The site addressed here on a Uma2 family endonuclease from Aphanizomenonaceae posed a problem of mixed charge. It consisted mostly of loops in which acidic side chains lay next to arginines, with only scattered nonpolar surface from prolines, methionines and a tryptophan. An antibody Fv had to accommodate both signs of charge at close quarters. All structures and binding outcomes described here were predicted by computation, and none came from an assay.

The target sequence was: MPFYAIYEVEKSSVEVYHLVDGKYEKMPANERGHFPIPPMGVELGIQQDTEIPCLRWWTRDGEMLLTGNERADEQQRRADEQQQRADQERQQKEKLAAYLKSIGVNPDEIP

The starting Fv was: VH: DVQLQESGPSLVKPSQTLSLTCSVTGDSITNKFWSWIRKFPGNRLEYMGYVRSPRDIRYNPSLKSRISITRDTSKNQYYLDLNSVTTEDTATYYCANLNRGYWGQGTLVTVSA VL: DIVLTQSPATLSVTPGNSVSLSCRASQSIDDSLHWYQQKSHESPRLLIKFASTLMSGIPSRFSGSGSGTDFTLSINSVETEDFGMYFCQQDMYSPTTFGGGTKLEIK

Predicted complex (target, then binder):
Amino acid sequence: MPFYAIYEVEKSSVEVYHLVDGKYEKMPANERGHFPIPPMGVELGIQQDTEIPCLRWWTRDGEMLLTGNERADEQQRRADEQQQRADQERQQKEKLAAYLKSIGVNPDEIP
Amino acid sequence: DVQLQESGPSLVKPSQTLSLTCSVTGDSITNKFWSWIRKFPGNRLEYMGYVRSPRDIRYNPSLKSRISITRDTSKNQYYLDLNSVTTEDTATYYCANLNRGYWGQGTLVTVSA
Amino acid sequence: DIVLTQSPATLSVTPGNSVSLSCRASQSIDDSLHWYQQKSHESPRLLIKFASTLMSGIPSRFSGSGSGTDFTLSINSVETEDFGMYFCQQDMYSPTTFGGGTKLEIK
Repeated sequence: MPFYAIYEVEKSSVEVYHLVDGKYEKMPANERGHFPIPPMGVELGIQQDTEIPCLRWWTRDGEMLLTGNERADEQQRRADEQQQRADQERQQKEKLAAYLKSIGVNPDEIP
Repeated sequence: DVQLQESGPSLVKPSQTLSLTCSVTGDSITNKFWSWIRKFPGNRLEYMGYVRSPRDIRYNPSLKSRISITRDTSKNQYYLDLNSVTTEDTATYYCANLNRGYWGQGTLVTVSA
Repeated sequence: DIVLTQSPATLSVTPGNSVSLSCRASQSIDDSLHWYQQKSHESPRLLIKFASTLMSGIPSRFSGSGSGTDFTLSINSVETEDFGMYFCQQDMYSPTTFGGGTKLEIK
């Protein structure tokens, strides 16, 4: 492996070294503060949006790789959003039907 | 299919704040890098900065304290505020996810008295 | 800041011929060089990421090569829809910077 990393937990910092001409050299962080690891197709970087920053893997497209628990939570959130949209649409249809009924129009007779 | 759309004023007076909105559809803006880029007359592109989260924001030092990039995940939007504009800030402004190659159509903002 | 110098500034070509566009970085940026095409009145279109990775939906006549400081975008058998501006971009060092562009025009 032409790469190795040193993660210092107390500082929430990471240093990455890569092999250049038989010698390990410190790799600079990129625009996102990440360290690309081309053979693995990922970047190594600190997630800074938690109360305690943590070391994560990121895709080369800039997406943080999720744990199994995080994937389950995200799937639940998406399901909840779909439910909310469906509820809102139903409420709008119910309001329209009630209005039509109040002016003497049968909602079921509208084409 | 991910789409980005800039919106905001096309004309801003000197010394005012330029404020733009990027609306993102087809994907959530959470945990992704969302940038603003501008193109000056003469085809020069300048990267302005990104937002990913409230604690992960980075600005081009050339814009220093004039720039603010923020987001609103409930609206799936992110924003550019550029303070104290001059005529040198006249450009076409783009919102983009540079990692994925998604760009808005661009909006021309002219700074003129 | 990393300066990306593109050459030539303008390149005139007859459709069907092949061309190469140059981008040089002021210091090594490894493979963190990306290529864009921008036609008149359009937004930039990402062609190549990481010097040589062709993006999905980009014609195979486009290819990229290089690492370190010297990078090349090649177009094999230029087509009429290829005319426009081409930019290189690096994101290895903050801030992200773009090259000055090469205008590809019909001869």

Residues are numbered sequentially along each chain, not by an antibody scheme. Binder residues are marked VH or VL, and all others belong to the target. In the starting model, CDR-L3 gripped Glu31 and Arg32, CDR-H2 reached Asp49 and Trp58, and CDR-H3 met Asp61 and Glu63. Each round was built on the running best and compared with it.

The first round, VH Phe33His in CDR-H1, was predicted to be advantageous. The phenylalanine had rested against Arg32, His34, Trp58 and Gly62. Histidine kept only Arg32 and Gly62, but added a hydrogen bond to the Gly62 backbone. Nearby, VH Asn99 and VH Arg100 gave up some packing, while Asp61 gained a backbone hydrogen bond from VH Asn99 and a salt bridge from VL Lys49. A smaller, polar ring may have suited this loop backbone, and the substitution was carried forward.

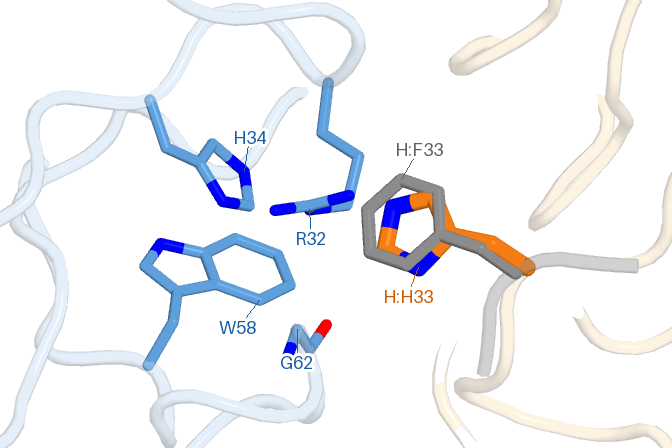
VH Phe33His beside target Arg32, His34, Trp58 and Gly62, with the old side chain in gray, the new one in orange and target residues in blue. The close-ups each come from a single predicted structure, whose polar contacts are dashed; a bond that most other predictions lack is treated as absent in the text.

In round two, VH Asn99Asp in CDR-H3 was predicted to be neutral, leaving the running best unchanged. A hydrogen bond to Arg32 became a salt bridge, but the bond to the Asp61 backbone disappeared. The carboxylate also remained against Asp61, so attraction to one neighbour plausibly came at the price of repulsion from the other.

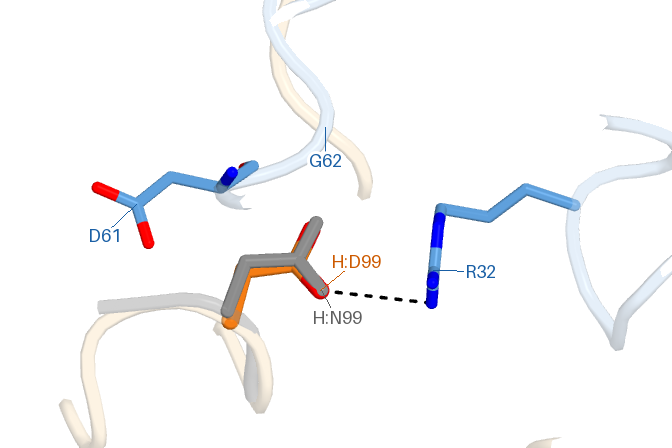
VH Asn99Asp with target Arg32, Asp61 and Gly62.

Round three, VH Tyr50Glu in CDR-H2, brought a large predicted loss. The tyrosine had lain against Arg32, whereas the variant could not be placed reliably on the target, so no new contacts could be read. Glutamate might seem a natural partner for arginine, but it removed a broad ring and probably brought negative charge close to Glu31.

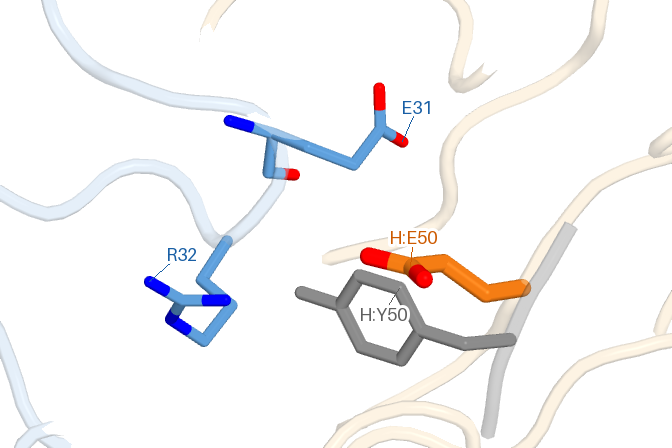
VH Tyr50Glu with target Glu31 and Arg32.

Round four combined VH Arg55Gly with VL Thr96Asp and was predicted to be severely damaging. The CDR-H2 arginine had contacted Gln48, and the CDR-L3 threonine had hydrogen-bonded to Glu31 through both backbone and side chain. Again no dependable binding geometry emerged. An aspartate facing Glu31 would be expected to repel it, although its effect could not be separated from that of removing the arginine side chain.

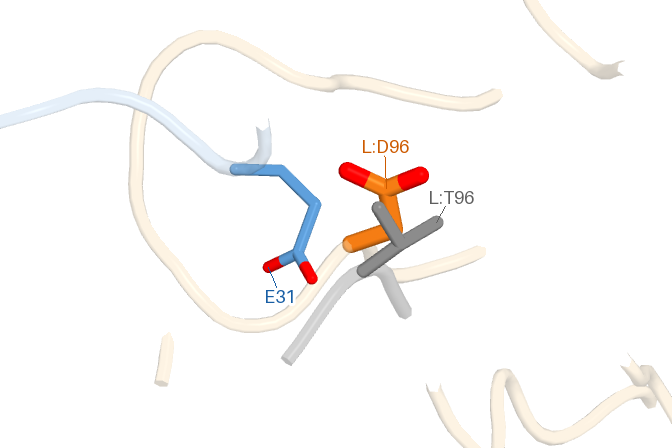
VL Thr96Asp with target Glu31.

With VH Arg52Gln and VL Pro95Gly in round five, predicted affinity decreased. In CDR-H2, glutamine preserved the arginine's contact with Trp58 but not its salt bridge to Asp49. In CDR-L3, glycine formed a backbone hydrogen bond to Glu31, which the proline had only grazed. Elsewhere CDR-H1 gained contacts with Trp58 and Met64, but VH Asp27 approached the like-charged Glu63, and the bonds from VH Asn99 and VL Lys49 to Asp61 were lost. The missing Asp49 salt bridge was one likely contributor among several.

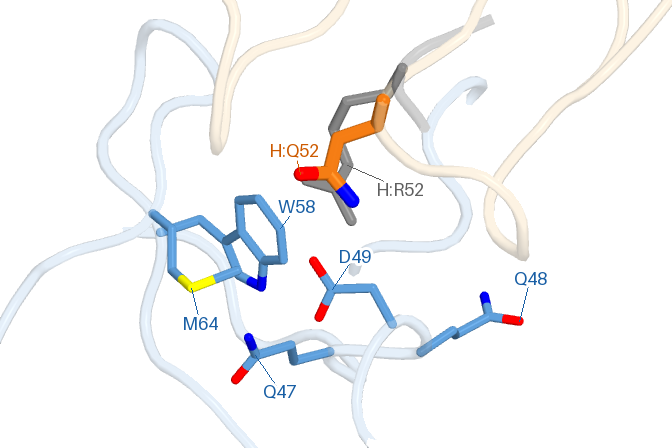
VH Arg52Gln with target Gln47, Gln48, Asp49, Trp58 and Met64.

VH Ser53Thr and VL Asp30Asn, in round six, were predicted to be tolerated without benefit and were not retained. Threonine kept the CDR-H2 serine's hydrogen bond to Asp49 and added some packing there, consistent with either hydroxyl serving the purpose. The CDR-L1 position had no persistent contact in either form.

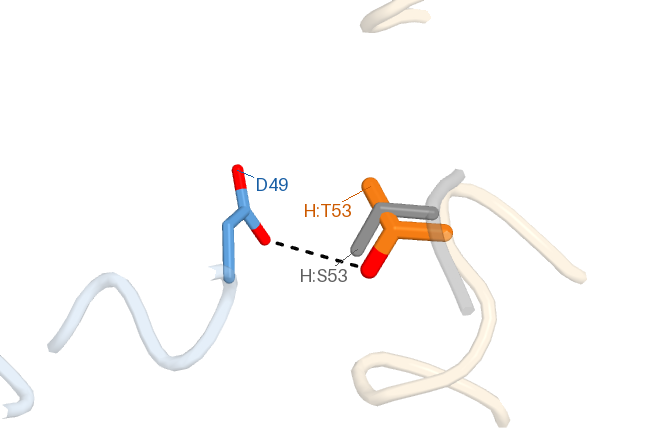
VH Ser53Thr with target Asp49.

Round seven paired VH Asn99Asp with the framework substitution VL Lys49Tyr and was predicted to be deleterious. The aspartate behaved as before, bridging to Arg32 and giving up the Asp61 backbone. Tyrosine lost the lysine's salt bridge to Asp61 and found no lasting replacement. Since the aspartate alone had been neutral, the loss pointed to VL Lys49Tyr, at least in this pairing, where the lysine may have offset two adjacent acids.

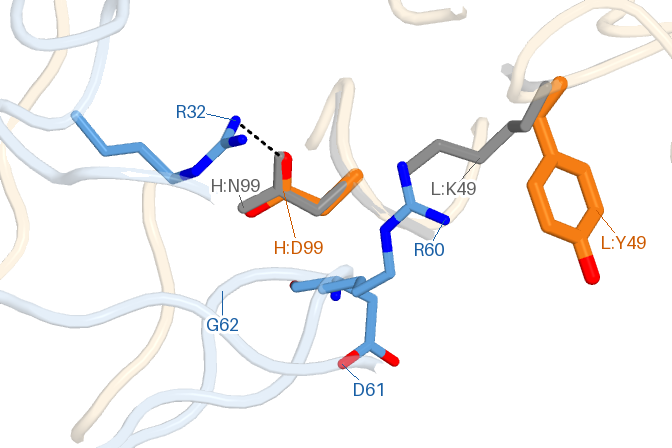
VH Asn99Asp and VL Lys49Tyr with target Arg32, Arg60, Asp61 and Gly62.

Predicted affinity was essentially unchanged by VH His33Tyr and VL Asp91Leu in round eight, and the running best stood. Tyrosine still touched Arg32 and Gly62 but lacked the histidine's hydrogen bond. Leucine, in CDR-L3, surrendered both a salt bridge to Arg32 and a backbone bond to Glu31, and merely brushed Asn30. VL Thr96 also lost a hydrogen bond to Glu31, while VL Ser32 gained one to Arg60. The contacts did not explain why so many losses cost so little.

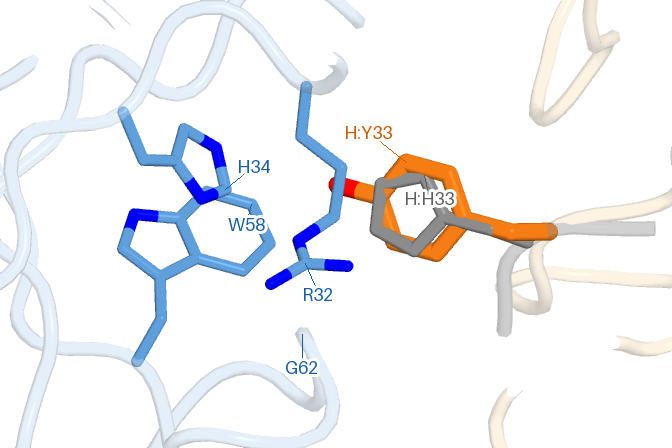
VH His33Tyr with target Arg32, His34, Trp58 and Gly62.

Round nine introduced VH Thr30Arg and VL Met92Tyr, for a predicted gain, and both were carried forward. Neither residue at the CDR-H1 position engaged the target consistently. In CDR-L3, the methionine had only skimmed Ala29, Asn30 and Glu31, whereas tyrosine settled against Met27 and Pro28. VH Tyr47 and VL Ser94 also gained hydrogen bonds to Glu31. A ring covering this nonpolar patch was the more visible explanation, but neither substitution was tested alone.

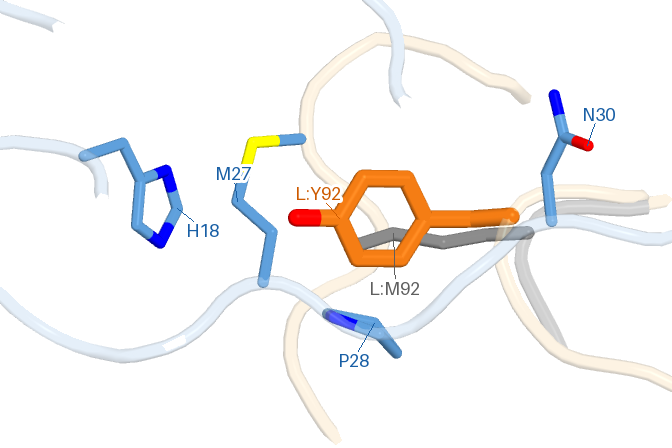
VL Met92Tyr with target His18, Met27, Pro28 and Asn30.

In round ten, VH Tyr50Arg with VL Thr96Asn was predicted to be damaging. The tyrosine had lain across Glu31 and Arg32 and bonded to the Arg32 backbone. Arginine bonded to the backbone of both but lost the packing, while asparagine lost the threonine's side-chain bond to Glu31. VH His33 also left Gly62, and VH Arg52 traded Asp49 for His34 and the Ile46 backbone. Even with a new salt bridge from VH Lys32 to Glu63, the added polar contacts apparently failed to compensate.

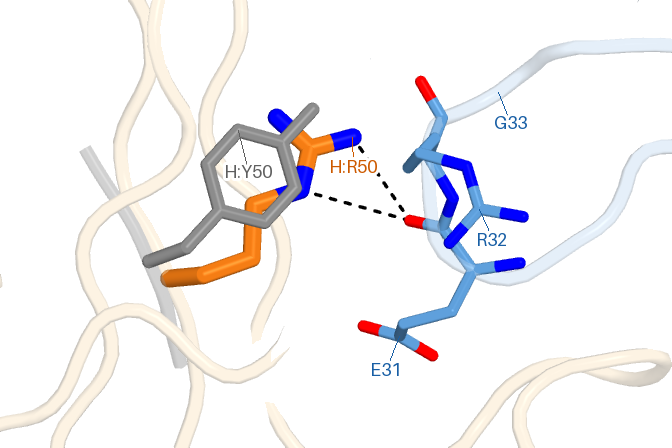
VH Tyr50Arg with target Glu31, Arg32 and Gly33.

VL Tyr92Arg, in round eleven, was predicted to be neutral, so tyrosine stayed. Instead of covering Met27 and Pro28, arginine hydrogen-bonded to the Pro28 backbone and lay against Pro36, while VH Lys32 lost contact with Glu63. This patch evidently did not require a ring, and could be engaged by a long side chain with a polar tip.

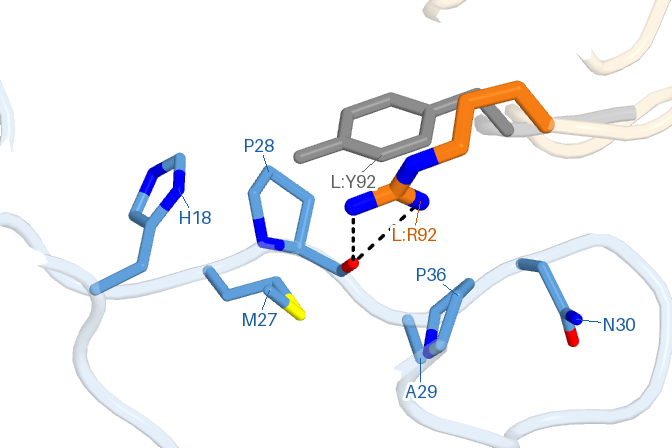
VL Tyr92Arg with target His18, Met27, Pro28, Ala29, Asn30 and Pro36.

Predicted affinity decreased with VH Tyr50Gln in round twelve. Glutamine offered a hydrogen bond to the Glu31 backbone in place of the tyrosine's bond to Arg32 and its packing against both residues. Because this substitution was single and uncharged, it suggested that loss of the ring, and not only unsuitable charge, had counted against the earlier glutamate and arginine variants.

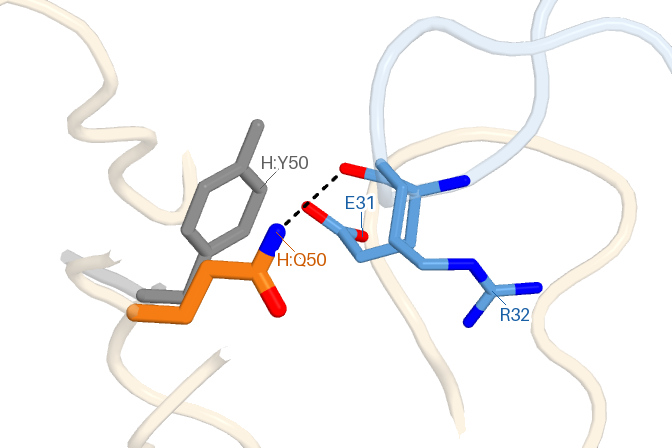
VH Tyr50Gln with target Glu31 and Arg32.

Round thirteen, VH His33Ser with VH Arg55Ile, was predicted to be strongly deleterious. Serine held none of the histidine's contacts with Arg32 and Gly62. Isoleucine still touched Gln48 and Asp49, but placed no positive charge near the acid. VH Arg52 and VH Ser53 both lost their bonds to Asp49, and VH Tyr50 lost its bond to the Arg32 backbone. Either substitution, or both, could have loosened CDR-H2.

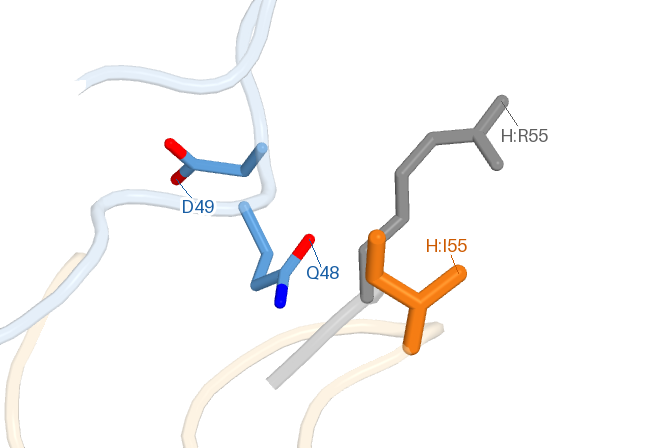
VH Arg55Ile with target Gln48 and Asp49.

The pairing of VH Arg55Lys and VL Ser94Arg in round fourteen was predicted to be tolerated, though it did not displace the running best. Lysine reproduced the contacts with Gln48 and Asp49, consistent with a long cation being sufficient there. In CDR-L3, arginine stayed against Glu31 but lost the serine's hydrogen bond and formed no salt bridge, a reminder that neighbouring opposite charges need not pair.

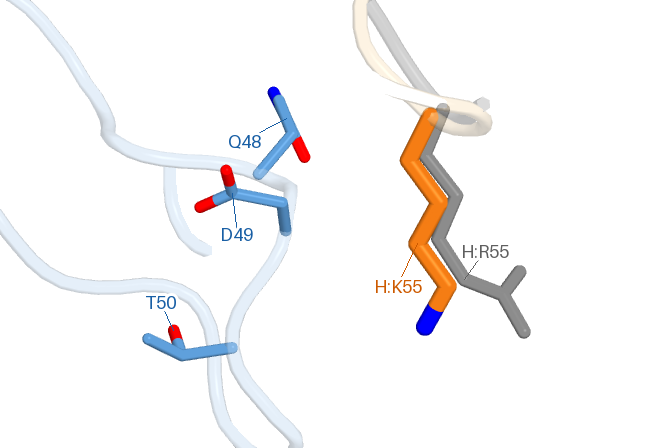
VH Arg55Lys with target Gln48, Asp49 and Thr50.

VH Arg52Ile, in round fifteen, produced a large predicted loss. Isoleucine maintained contact with Trp58, but the salt bridge to Asp49 vanished, as did the hydrogen bond from VH Ser53 to the same residue. Together with the glutamine variant, this implied that touching the tryptophan was not enough and that the arginine's charge helped to hold CDR-H2 on Asp49.

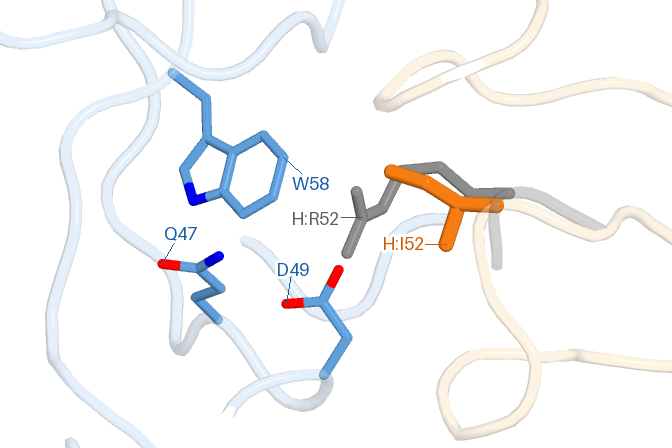
VH Arg52Ile with target Gln47, Asp49 and Trp58.

Round sixteen combined VL Ile29Val with VL Phe50His and was predicted to be beneficial, so both entered the running best. The CDR-L1 position made no sustained contact before or after. In CDR-L2, histidine kept the phenylalanine's packing against Arg60 and added a hydrogen bond. An uncharged imidazole can both lie against an arginine and accept a bond from it, which may account for the gain, although an indirect effect of the valine could not be excluded.

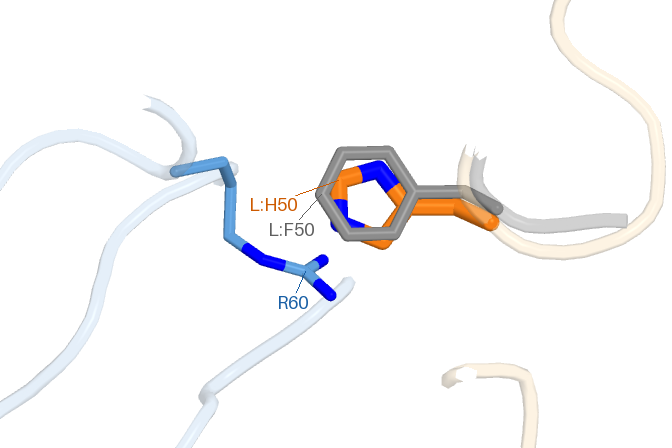
VL Phe50His with target Arg60.

In round seventeen, VH Pro54Ala was predicted to be neutral and was not kept. Neither residue had a stable contact with the target, and CDR-H2 apparently did not depend on the proline's rigidity.

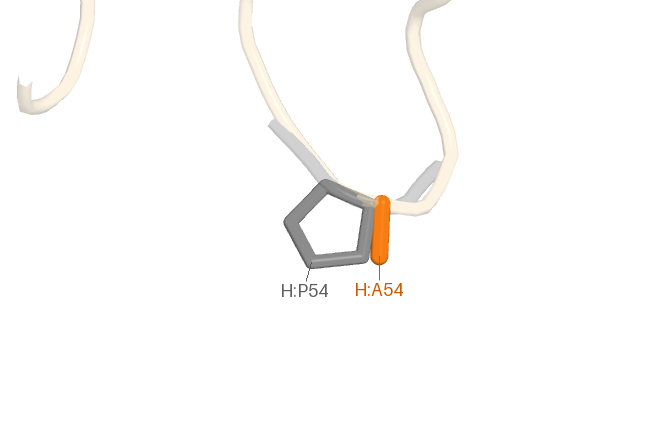
VH Pro54Ala, with no target residue near enough to be drawn.

VH Asp56Thr and VL Tyr93Phe, in round eighteen, left predicted affinity about the same and were not adopted. In CDR-H2, threonine hydrogen-bonded to Asp49, which the aspartate had scarcely reached. In CDR-L3, phenylalanine preserved the contact with Pro28, suggesting that the hydroxyl was dispensable. Added packing at Asp49 and Glu31 was perhaps balanced by lost contacts with Gln48 and Glu63.

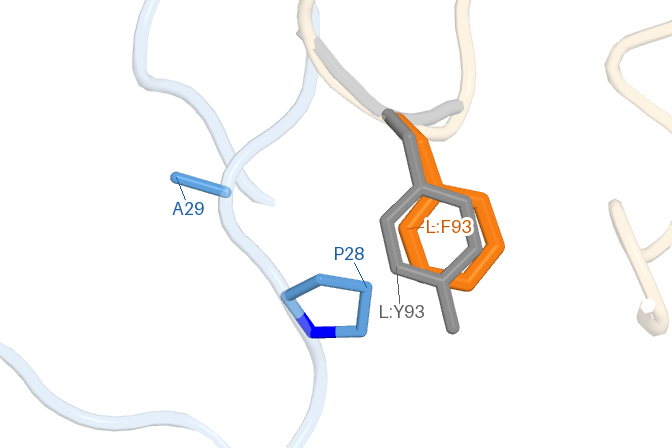
VL Tyr93Phe with target Pro28 and Ala29.

The best design overall was that of round sixteen, carrying VH Thr30Arg, VH Phe33His, VL Ile29Val, VL Phe50His and VL Met92Tyr. It was predicted to bind far better than the starting Fv, although confidence in its modelled interface was only moderate.

Its sequence was: VH: DVQLQESGPSLVKPSQTLSLTCSVTGDSIRNKHWSWIRKFPGNRLEYMGYVRSPRDIRYNPSLKSRISITRDTSKNQYYLDLNSVTTEDTATYYCANLNRGYWGQGTLVTVSA VL: DIVLTQSPATLSVTPGNSVSLSCRASQSVDDSLHWYQQKSHESPRLLIKHASTLMSGIPSRFSGSGSGTDFTLSINSVETEDFGMYFCQQDYYSPTTFGGGTKLEIK

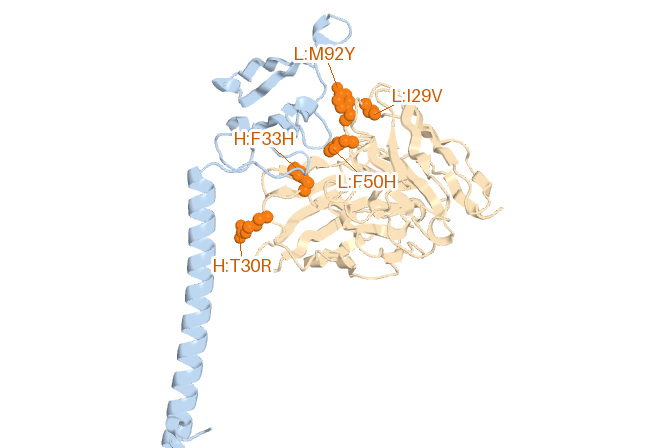
The final complex, with the target in pale blue, the binder in pale orange and side chains that differ from the start as orange spheres.

Taken together, the predictions favored an interface resting on the Glu31 and Arg32 loop, on Asp49, and on the stretch from Arg60 to Glu63. The clearest preferences were for tyrosine at VH 50, lying against Arg32, and arginine at VH 52, bridging to Asp49 beside Trp58. Histidine was preferred to phenylalanine at VH 33 and, less certainly, at VL 50, in each case adding a hydrogen bond to ring packing. Tyrosine or arginine at VL 92, with a ring at VL 93, suited the surface around Pro28. Evidence from paired substitutions also favored a long cation at VH 55, a hydroxyl at VH 53, threonine at VL 96 and lysine at VL 49, although that lysine's salt bridge was absent from the final model. VH Arg100 paired with Asp61 and Glu63, and VL Asp31 with Arg60, but neither was varied.

The predictions disfavored replacing VH Tyr50 with a flexible polar residue or removing the charge of VH Arg52. With less certainty, they also argued against shrinking VH 33 to serine and placing an acid opposite Glu31. On this mixed surface, an extra salt bridge or hydrogen bond was no guarantee of a predicted gain, particularly when it displaced existing packing or put like charges side by side.